Changing an antibody Fv against a DUF503 protein

The target is a DUF503 domain-containing protein from Planctomycetota: MLKVGILQLHIEIPWAESLKDKRSVIKSIKDKTRRRFNVSISEFDNLDVPNGASLAIVMAGTDAKYILGALDKFRETMREWPEANLIDHQVEIL

The starting Fv, with heavy (HC) and light (LC) chains each numbered sequentially: VH: QVQLVQSGAEVKKPGASVKVSCKASGYTFTKYFMNWMRQAPGQGLEWMGWILPKGGKTKYADKFQGRVTFTLDTSISTAYMELSRLRSDDTAVYYCARALEPGDPYGAYWGQGTLVTVSS VL: DVVMTQSPLSLPVTLGQPASISCRSSQSLLLSKYYNYLHWYLQKPGQSPQLLIYKASYRASGVPDRFSGSGSGTDFTLKISRVEAEDVGVYYCMQSIKSPFTFGQGTKLEIK

Folding the sequences together gives this model.
Amino acid sequence: MLKVGILQLHIEIPWAESLKDKRSVIKSIKDKTRRRFNVSISEFDNLDVPNGASLAIVMAGTDAKYILGALDKFRETMREWPEANLIDHQVEIL
Amino acid sequence: QVQLVQSGAEVKKPGASVKVSCKASGYTFTKYFMNWMRQAPGQGLEWMGWILPKGGKTKYADKFQGRVTFTLDTSISTAYMELSRLRSDDTAVYYCARALEPGDPYGAYWGQGTLVTVSS
Amino acid sequence: DVVMTQSPLSLPVTLGQPASISCRSSQSLLLSKYYNYLHWYLQKPGQSPQLLIYKASYRASGVPDRFSGSGSGTDFTLKISRVEAEDVGVYYCMQSIKSPFTFGQGTKLEIK
Repeated sequence: MLKVGILQLHIEIPWAESLKDKRSVIKSIKDKTRRRFNVSISEFDNLDVPNGASLAIVMAGTDAKYILGALDKFRETMREWPEANLIDHQVEIL
Repeated sequence: QVQLVQSGAEVKKPGASVKVSCKASGYTFTKYFMNWMRQAPGQGLEWMGWILPKGGKTKYADKFQGRVTFTLDTSISTAYMELSRLRSDDTAVYYCARALEPGDPYGAYWGQGTLVTVSS
Repeated sequence: DVVMTQSPLSLPVTLGQPASISCRSSQSLLLSKYYNYLHWYLQKPGQSPQLLIYKASYRASGVPDRFSGSGSGTDFTLKISRVEAEDVGVYYCMQSIKSPFTFGQGTKLEIK
């Protein structure tokens, strides 16, 4: 039975002064995420804002508890990211 | 318990340089911005800049650009601030302060301060 | 530079009475819909500054609940519901939204 997990993360980069600063941080997050997790990750809002980003992380599977655990583990790595501050998140299973 | 212990007071002549150390303990040194501030006698607080230990990125207040350098020694969890071409109006207490949260560079945990006196 | 203006600069208060300190910024300190990057510090006589309130309204660990912060955008207030002797010192607001980070001039709180 198909389950789809969607995690939305809202981060701020208060020290960023340009979109170049932001792109470097977002690239690092995406690269590490793709190495550790079998997920799709993309920025879906605030694309032209240098101090903030909204990221979508999507995982498909058959076990909702496993998906939530994996997304929770990813969220915890973001809480401790040195270059970005995790502001808010939303999670849902479809 | 986060602790920042700074080096002792210094007396310098105009034109010299000073290097203040800030030894950190009680947390993962590389996860948090380190700020430097100063306070001249009887005056308010003035921000000098920050350093992000991961990657070594720095930001200096324009007023100090060209005279101040922030460095780190991660092997001993120590931050340094060096101020060159000292003037009498650089007489102040210098503070290091660690950020509260990763990714967000404002000072939350402060060192005890280091008095630097510049006199002829 | 973002200019931070505190009032009053001197605040004599009777023990047990409330106190209120205003801080105004020359531009909005709201980076997102969630947080204002305005912080309050207390420097007690002979001590390093200590963080009291961060992001306008959140008390730092160990800060008594008689301290509260409020405001948004450009106007912020620190309140002490009942002043105690240990509250004596200089209070600073500080913005961390734009380099250089800047402090207000300070408000010296004294017991009458």

All structures and binding outcomes here are computed predictions, not laboratory measurements.

Q: The first step is HC K54->Y in CDR-H2, where lysine rests on target P82. Good or bad for binding?

A: Good, by prediction, and this design becomes the incumbent. Tyrosine covers target P82 and E83, and HC L52 also reaches E83. A broad ring probably suits this loop better than a flexible lysine.

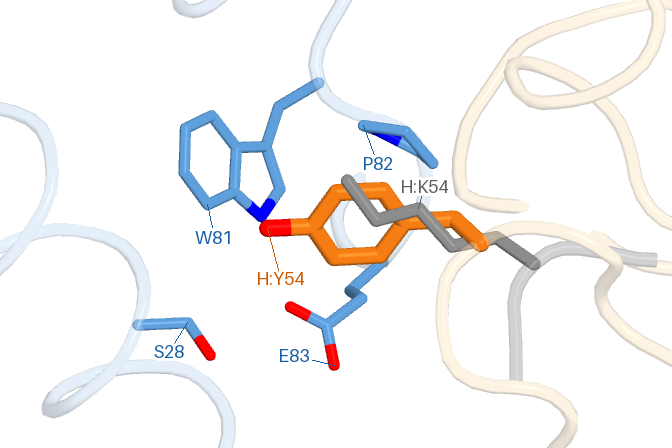
HC K54->Y near target S28, W81, P82 and E83, with the old side chain gray, the new orange and the target blue. Throughout, dashed lines are the polar contacts of just the one model drawn; some don't hold up in repeat predictions, and the text doesn't count them.

Q: HC D104 in CDR-H3 lies against target N85, and LC S99 in CDR-L3 grazes target E17. Does HC D104->M / LC S99->N improve recognition?

A: No, predicted recognition is about the same, so the incumbent stays. Methionine touches target P14 and N85, while asparagine remains peripheral. HC K57 gains a salt bridge to target D21 and LC K55 loses its hydrogen bond to target N85, perhaps an even trade.

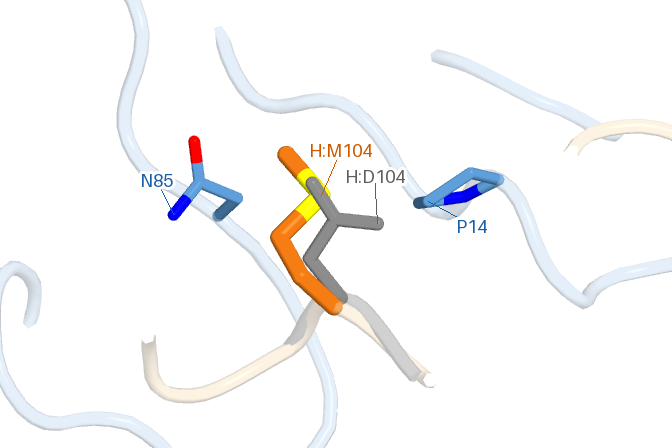
HC D104->M beside target P14 and N85.

Q: HC Y54 covers target P82 and E83, and LC S32 in CDR-L1 hydrogen-bonds to target E12. Briefly, what does HC Y54->H / LC S32->K do to binding?

A: It greatly impairs predicted binding. Histidine keeps both contacts, but lysine gives up the hydrogen bond and lies against target V49. That loss is a plausible cause, though neither change is tested alone.

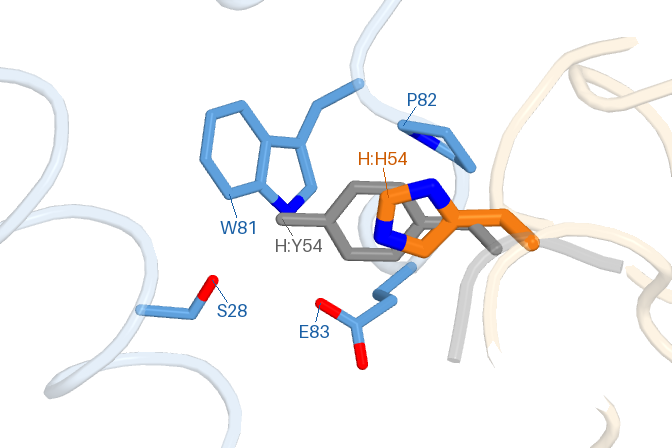
HC Y54->H near target S28, W81, P82 and E83.

Q: HC E101 in CDR-H3 only brushes target N85. Does HC E101->R leave binding better or worse than the incumbent's?

A: Worse, in the model. Arginine remains marginal, but HC P102 and LC K55 lose their hydrogen bonds to target N85. New bonds form elsewhere, so the charge reversal may be rearranging its neighbours unfavorably.

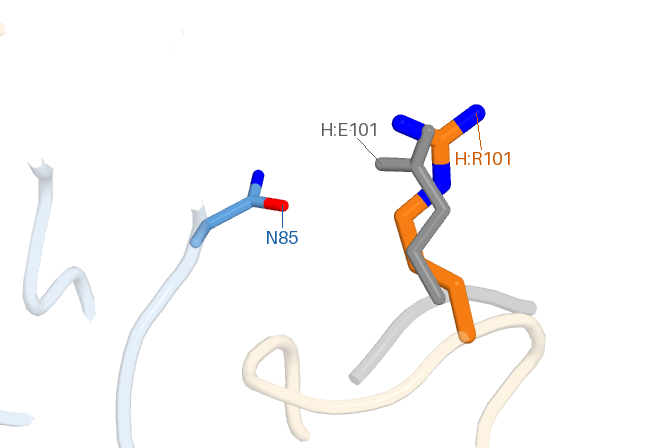
HC E101->R beside target N85.

Q: HC L52 in CDR-H2 touches target P82 and E83, while HC A99 in CDR-H3 has no lasting target contact. After HC L52->F / HC A99->G, does binding go down?

A: Yes, predicted binding falls sharply. Phenylalanine keeps only E83, and the antibody shifts, losing packing on target E80 and the backbone hydrogen bond from HC G103 to target P82. Added bulk, a looser loop or both could be responsible.

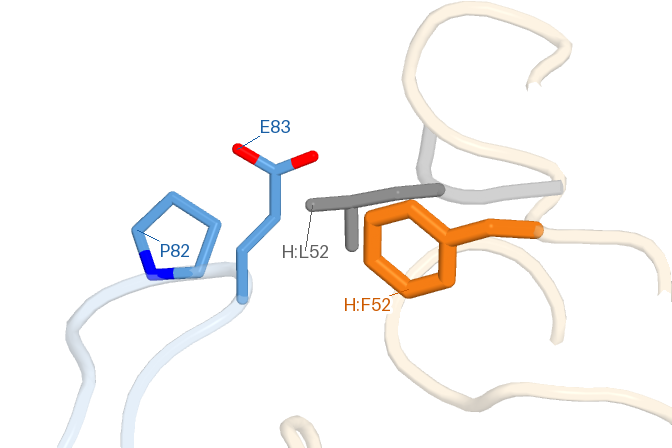
HC L52->F beside target P82 and E83.

Q: HC P102 in CDR-H3 sits against target E80, and its backbone hydrogen-bonds to target N85. What is the expected effect of HC P102->I?

A: It is expected to diminish binding. Isoleucine retains both contacts and adds target P82, although HC K31 stops packing against E80. Proline's restraint on the backbone may matter more than extra surface.

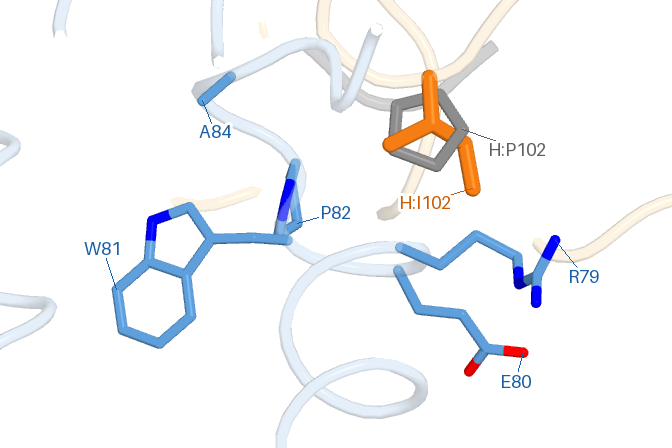
HC P102->I near target R79, E80, W81 and P82.

Q: HC P102->L / HC G103->F replaces that proline, which meets target E80 and N85, and the glycine bonded to target P82's backbone. Good or bad for binding?

A: Very bad, by prediction. The antibody cannot be placed reliably, so no new contacts can be described. Replacing both rigid proline and tiny glycine may prevent the loop from taking its shape.

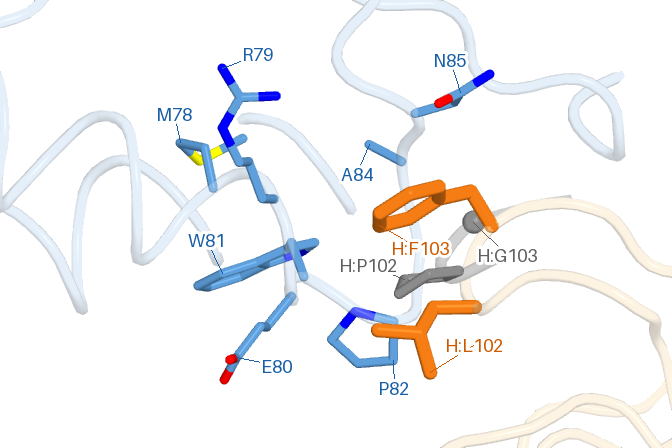
HC P102->L / HC G103->F near target E80, W81, P82 and N85.

Q: LC L31 in CDR-L1 nestles among target E12, P14 and N51. Does LC L31->Y improve recognition?

A: No, modelled recognition worsens. Tyrosine touches and hydrogen-bonds to N51 but leaves E12 and P14. The smaller leucine seems to fit between them better.

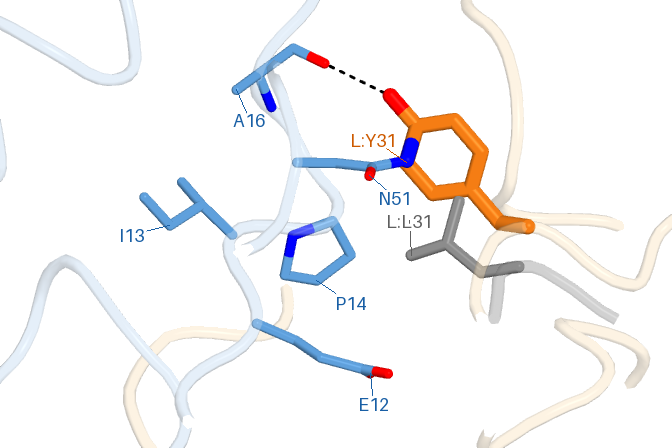
LC L31->Y near target E12, P14 and N51.

Q: LC Y37 in CDR-L1 hydrogen-bonds to target E12 and leans on target P14. In short, how does LC Y37->Q affect binding?

A: It has little predicted effect and is not kept. Glutamine hardly reaches either residue, and some contacts elsewhere lapse. New hydrogen bonds, from HC D104 to target N85 and from the LC S99 backbone to target E17, may compensate.

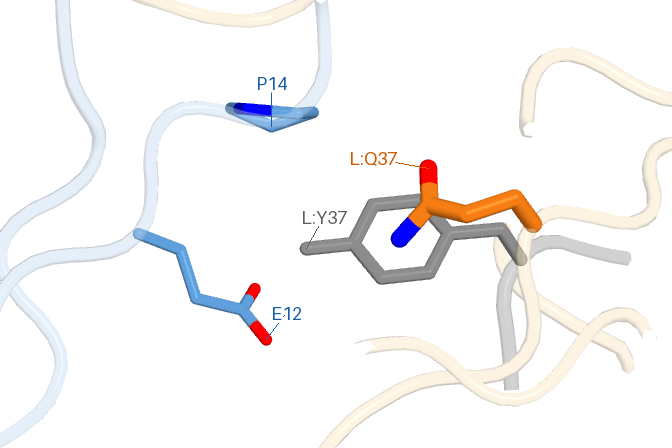
LC Y37->Q beside target E12 and P14.

Q: HC F33 in CDR-H1 lies against target W15. Is binding better or worse with HC F33->R?

A: Worse, as modelled. Arginine still touches W15, and both it and HC K57 form salt bridges with target E83. However, HC W50, L52 and Y54 lose contact with target W15, P82 and E83, respectively. The charge pairs apparently cannot replace that packing.

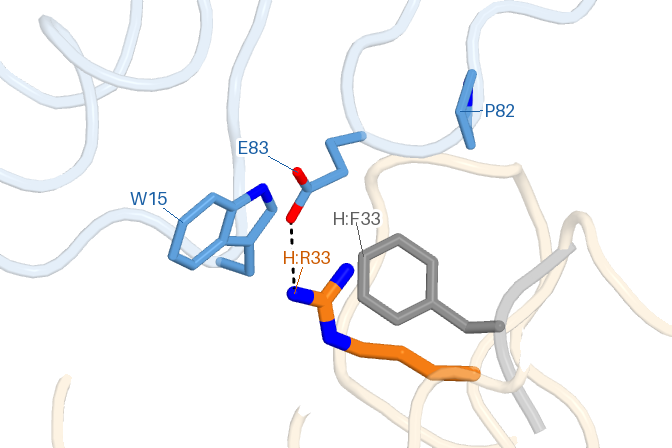
HC F33->R near target W15, P82 and E83.

Q: HC K31 in CDR-H1 packs and forms a salt bridge with target E80, and LC S32 hydrogen-bonds to target E12. Does binding drop after HC K31->N / LC S32->T?

A: No, predicted binding rises, and this design becomes the incumbent. Asparagine only skims target E80 and P82, while threonine keeps the hydrogen bond and adds packing against target E12 and N51. Its extra methyl group may explain the gain, but the two changes are not separated.

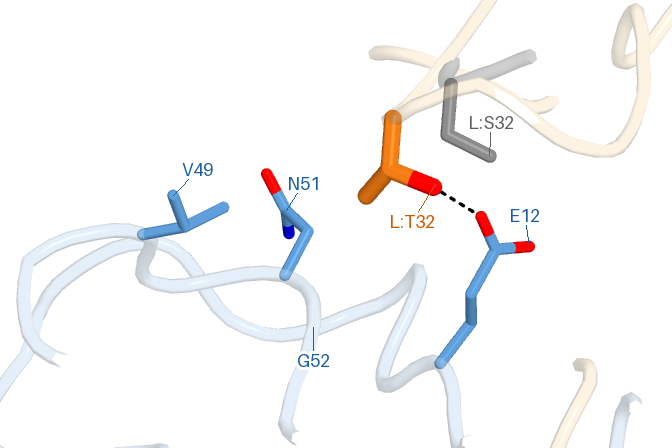
LC S32->T near target E12, V49, N51 and G52.

Q: HC D104 rests against target N85. What effect is expected from HC D104->Q?

A: Weaker binding is expected. Glutamine keeps the packing and adds a hydrogen bond to N85, so the contacts do not explain the decline. Nor is lost charge a sufficient explanation, since neutral methionine is tolerated in the earlier paired change.

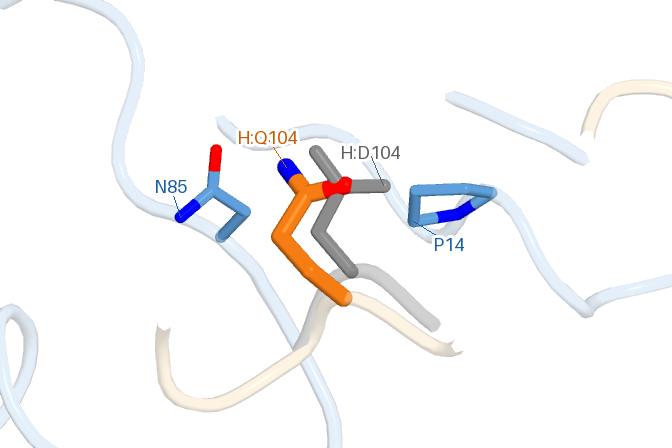
HC D104->Q beside target P14 and N85.

Q: LC I97 in CDR-L3 makes only glancing contact with target P14. Is LC I97->W good or bad for binding?

A: Neither, by prediction, and the incumbent stays. Tryptophan engages P14 no further, suggesting that this position lies at the rim, where bulk adds little.

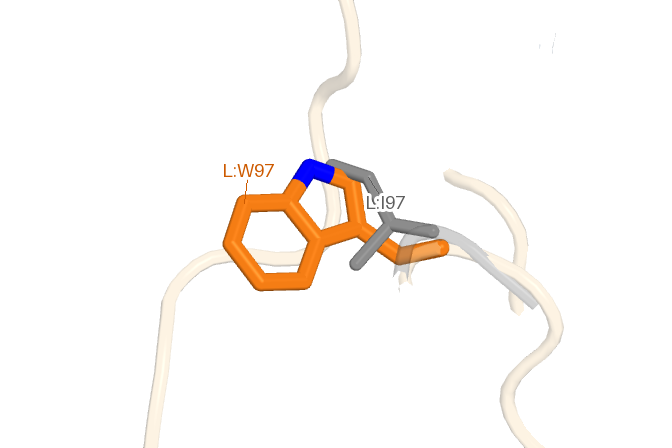
LC I97->W, with no target residue near enough to draw.

Q: LC Y37 still hydrogen-bonds to target E12 and touches target P14. Does LC Y37->L improve recognition?

A: No, computed recognition stays about level, and tyrosine is retained. Leucine loses the bond and scarcely meets P14. Together with the glutamine result, this suggests that tyrosine's contacts here are dispensable.

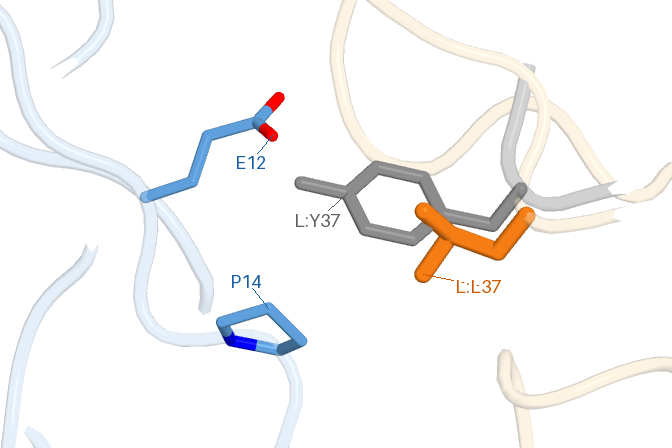
LC Y37->L beside target E12 and P14.

Q: HC E101 grazes target N85, while HC P102 touches target E80 and bonds to N85 through its backbone. Briefly, what does HC E101->S / HC P102->Y do to binding?

A: It severely impairs predicted binding. Serine makes no stable contact. Tyrosine spreads over target E80, W81 and P82, but the backbone bond to N85 disappears, as does that from LC K55's position, although HC D104 gains one. Either change could be distorting the loop.

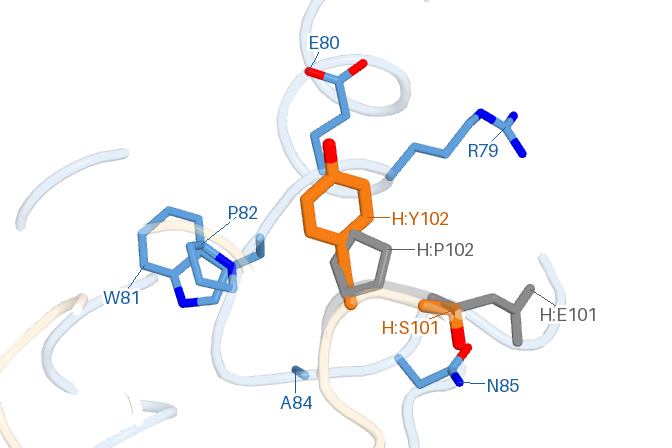
HC E101->S / HC P102->Y near target E80, W81, P82 and N85.

Q: HC P105 in CDR-H3 lightly touches target P14 and W15. Does HC P105->Y bind better or worse than the incumbent?

A: Far worse, in the prediction. Tyrosine presses against both and hydrogen-bonds to P14's backbone, but LC L31 and T32 lose their packing against target E12, and HC D104 trades packing for a hydrogen bond at target N85. The large ring may displace its neighbours, or the loop may need proline's stiffness.

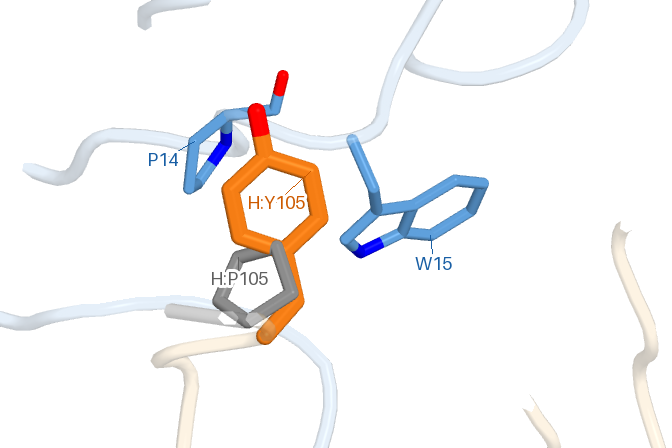
HC P105->Y beside target P14 and W15.

The best design carries HC K31->N / HC K54->Y / LC S32->T and is predicted to bind far better than the start: VH: QVQLVQSGAEVKKPGASVKVSCKASGYTFTNYFMNWMRQAPGQGLEWMGWILPYGGKTKYADKFQGRVTFTLDTSISTAYMELSRLRSDDTAVYYCARALEPGDPYGAYWGQGTLVTVSS VL: DVVMTQSPLSLPVTLGQPASISCRSSQSLLLTKYYNYLHWYLQKPGQSPQLLIYKASYRASGVPDRFSGSGSGTDFTLKISRVEAEDVGVYYCMQSIKSPFTFGQGTKLEIK

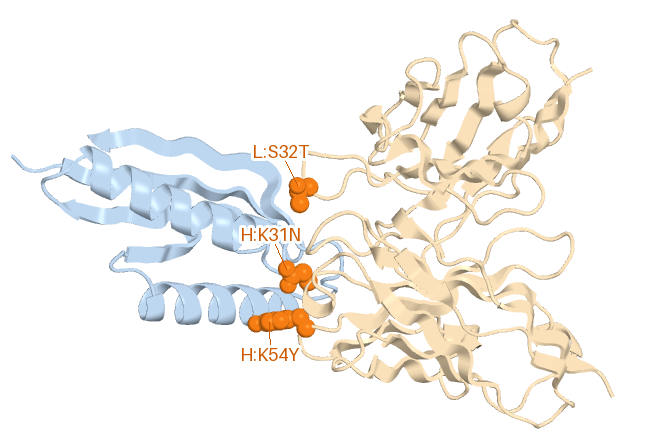
The final complex, with the target pale blue, the binder pale orange and the changed side chains as orange spheres.

On the heavy chain, the predictions favor aromatic and aliphatic packing against the target's loops. HC F33, W50 and K57 meet target W15, HC L52 and Y54 cover target P82 and E83, and positively charged HC K59 pairs with target E17. In CDR-H3 they favor keeping HC E101 through P105, particularly the prolines and glycine, with backbone hydrogen bonds to target N85 and P82. The salt bridge from HC position 31 appears expendable.

On the light chain, they favor leucine at LC 31 and a small hydroxyl side chain at LC 32, threonine in the best design, against target E12 and N51. Aromatic LC Y34 and Y35 rest on target I87, though no step tests them, while LC 37 and 97 tolerate the substitutions tried.

The predictions argue against bulky replacements for the CDR-H3 prolines, arginine at HC 33 or 101, and tyrosine at LC 31. An added hydrogen bond or salt bridge is no assurance of better predicted binding, especially when existing packing is lost.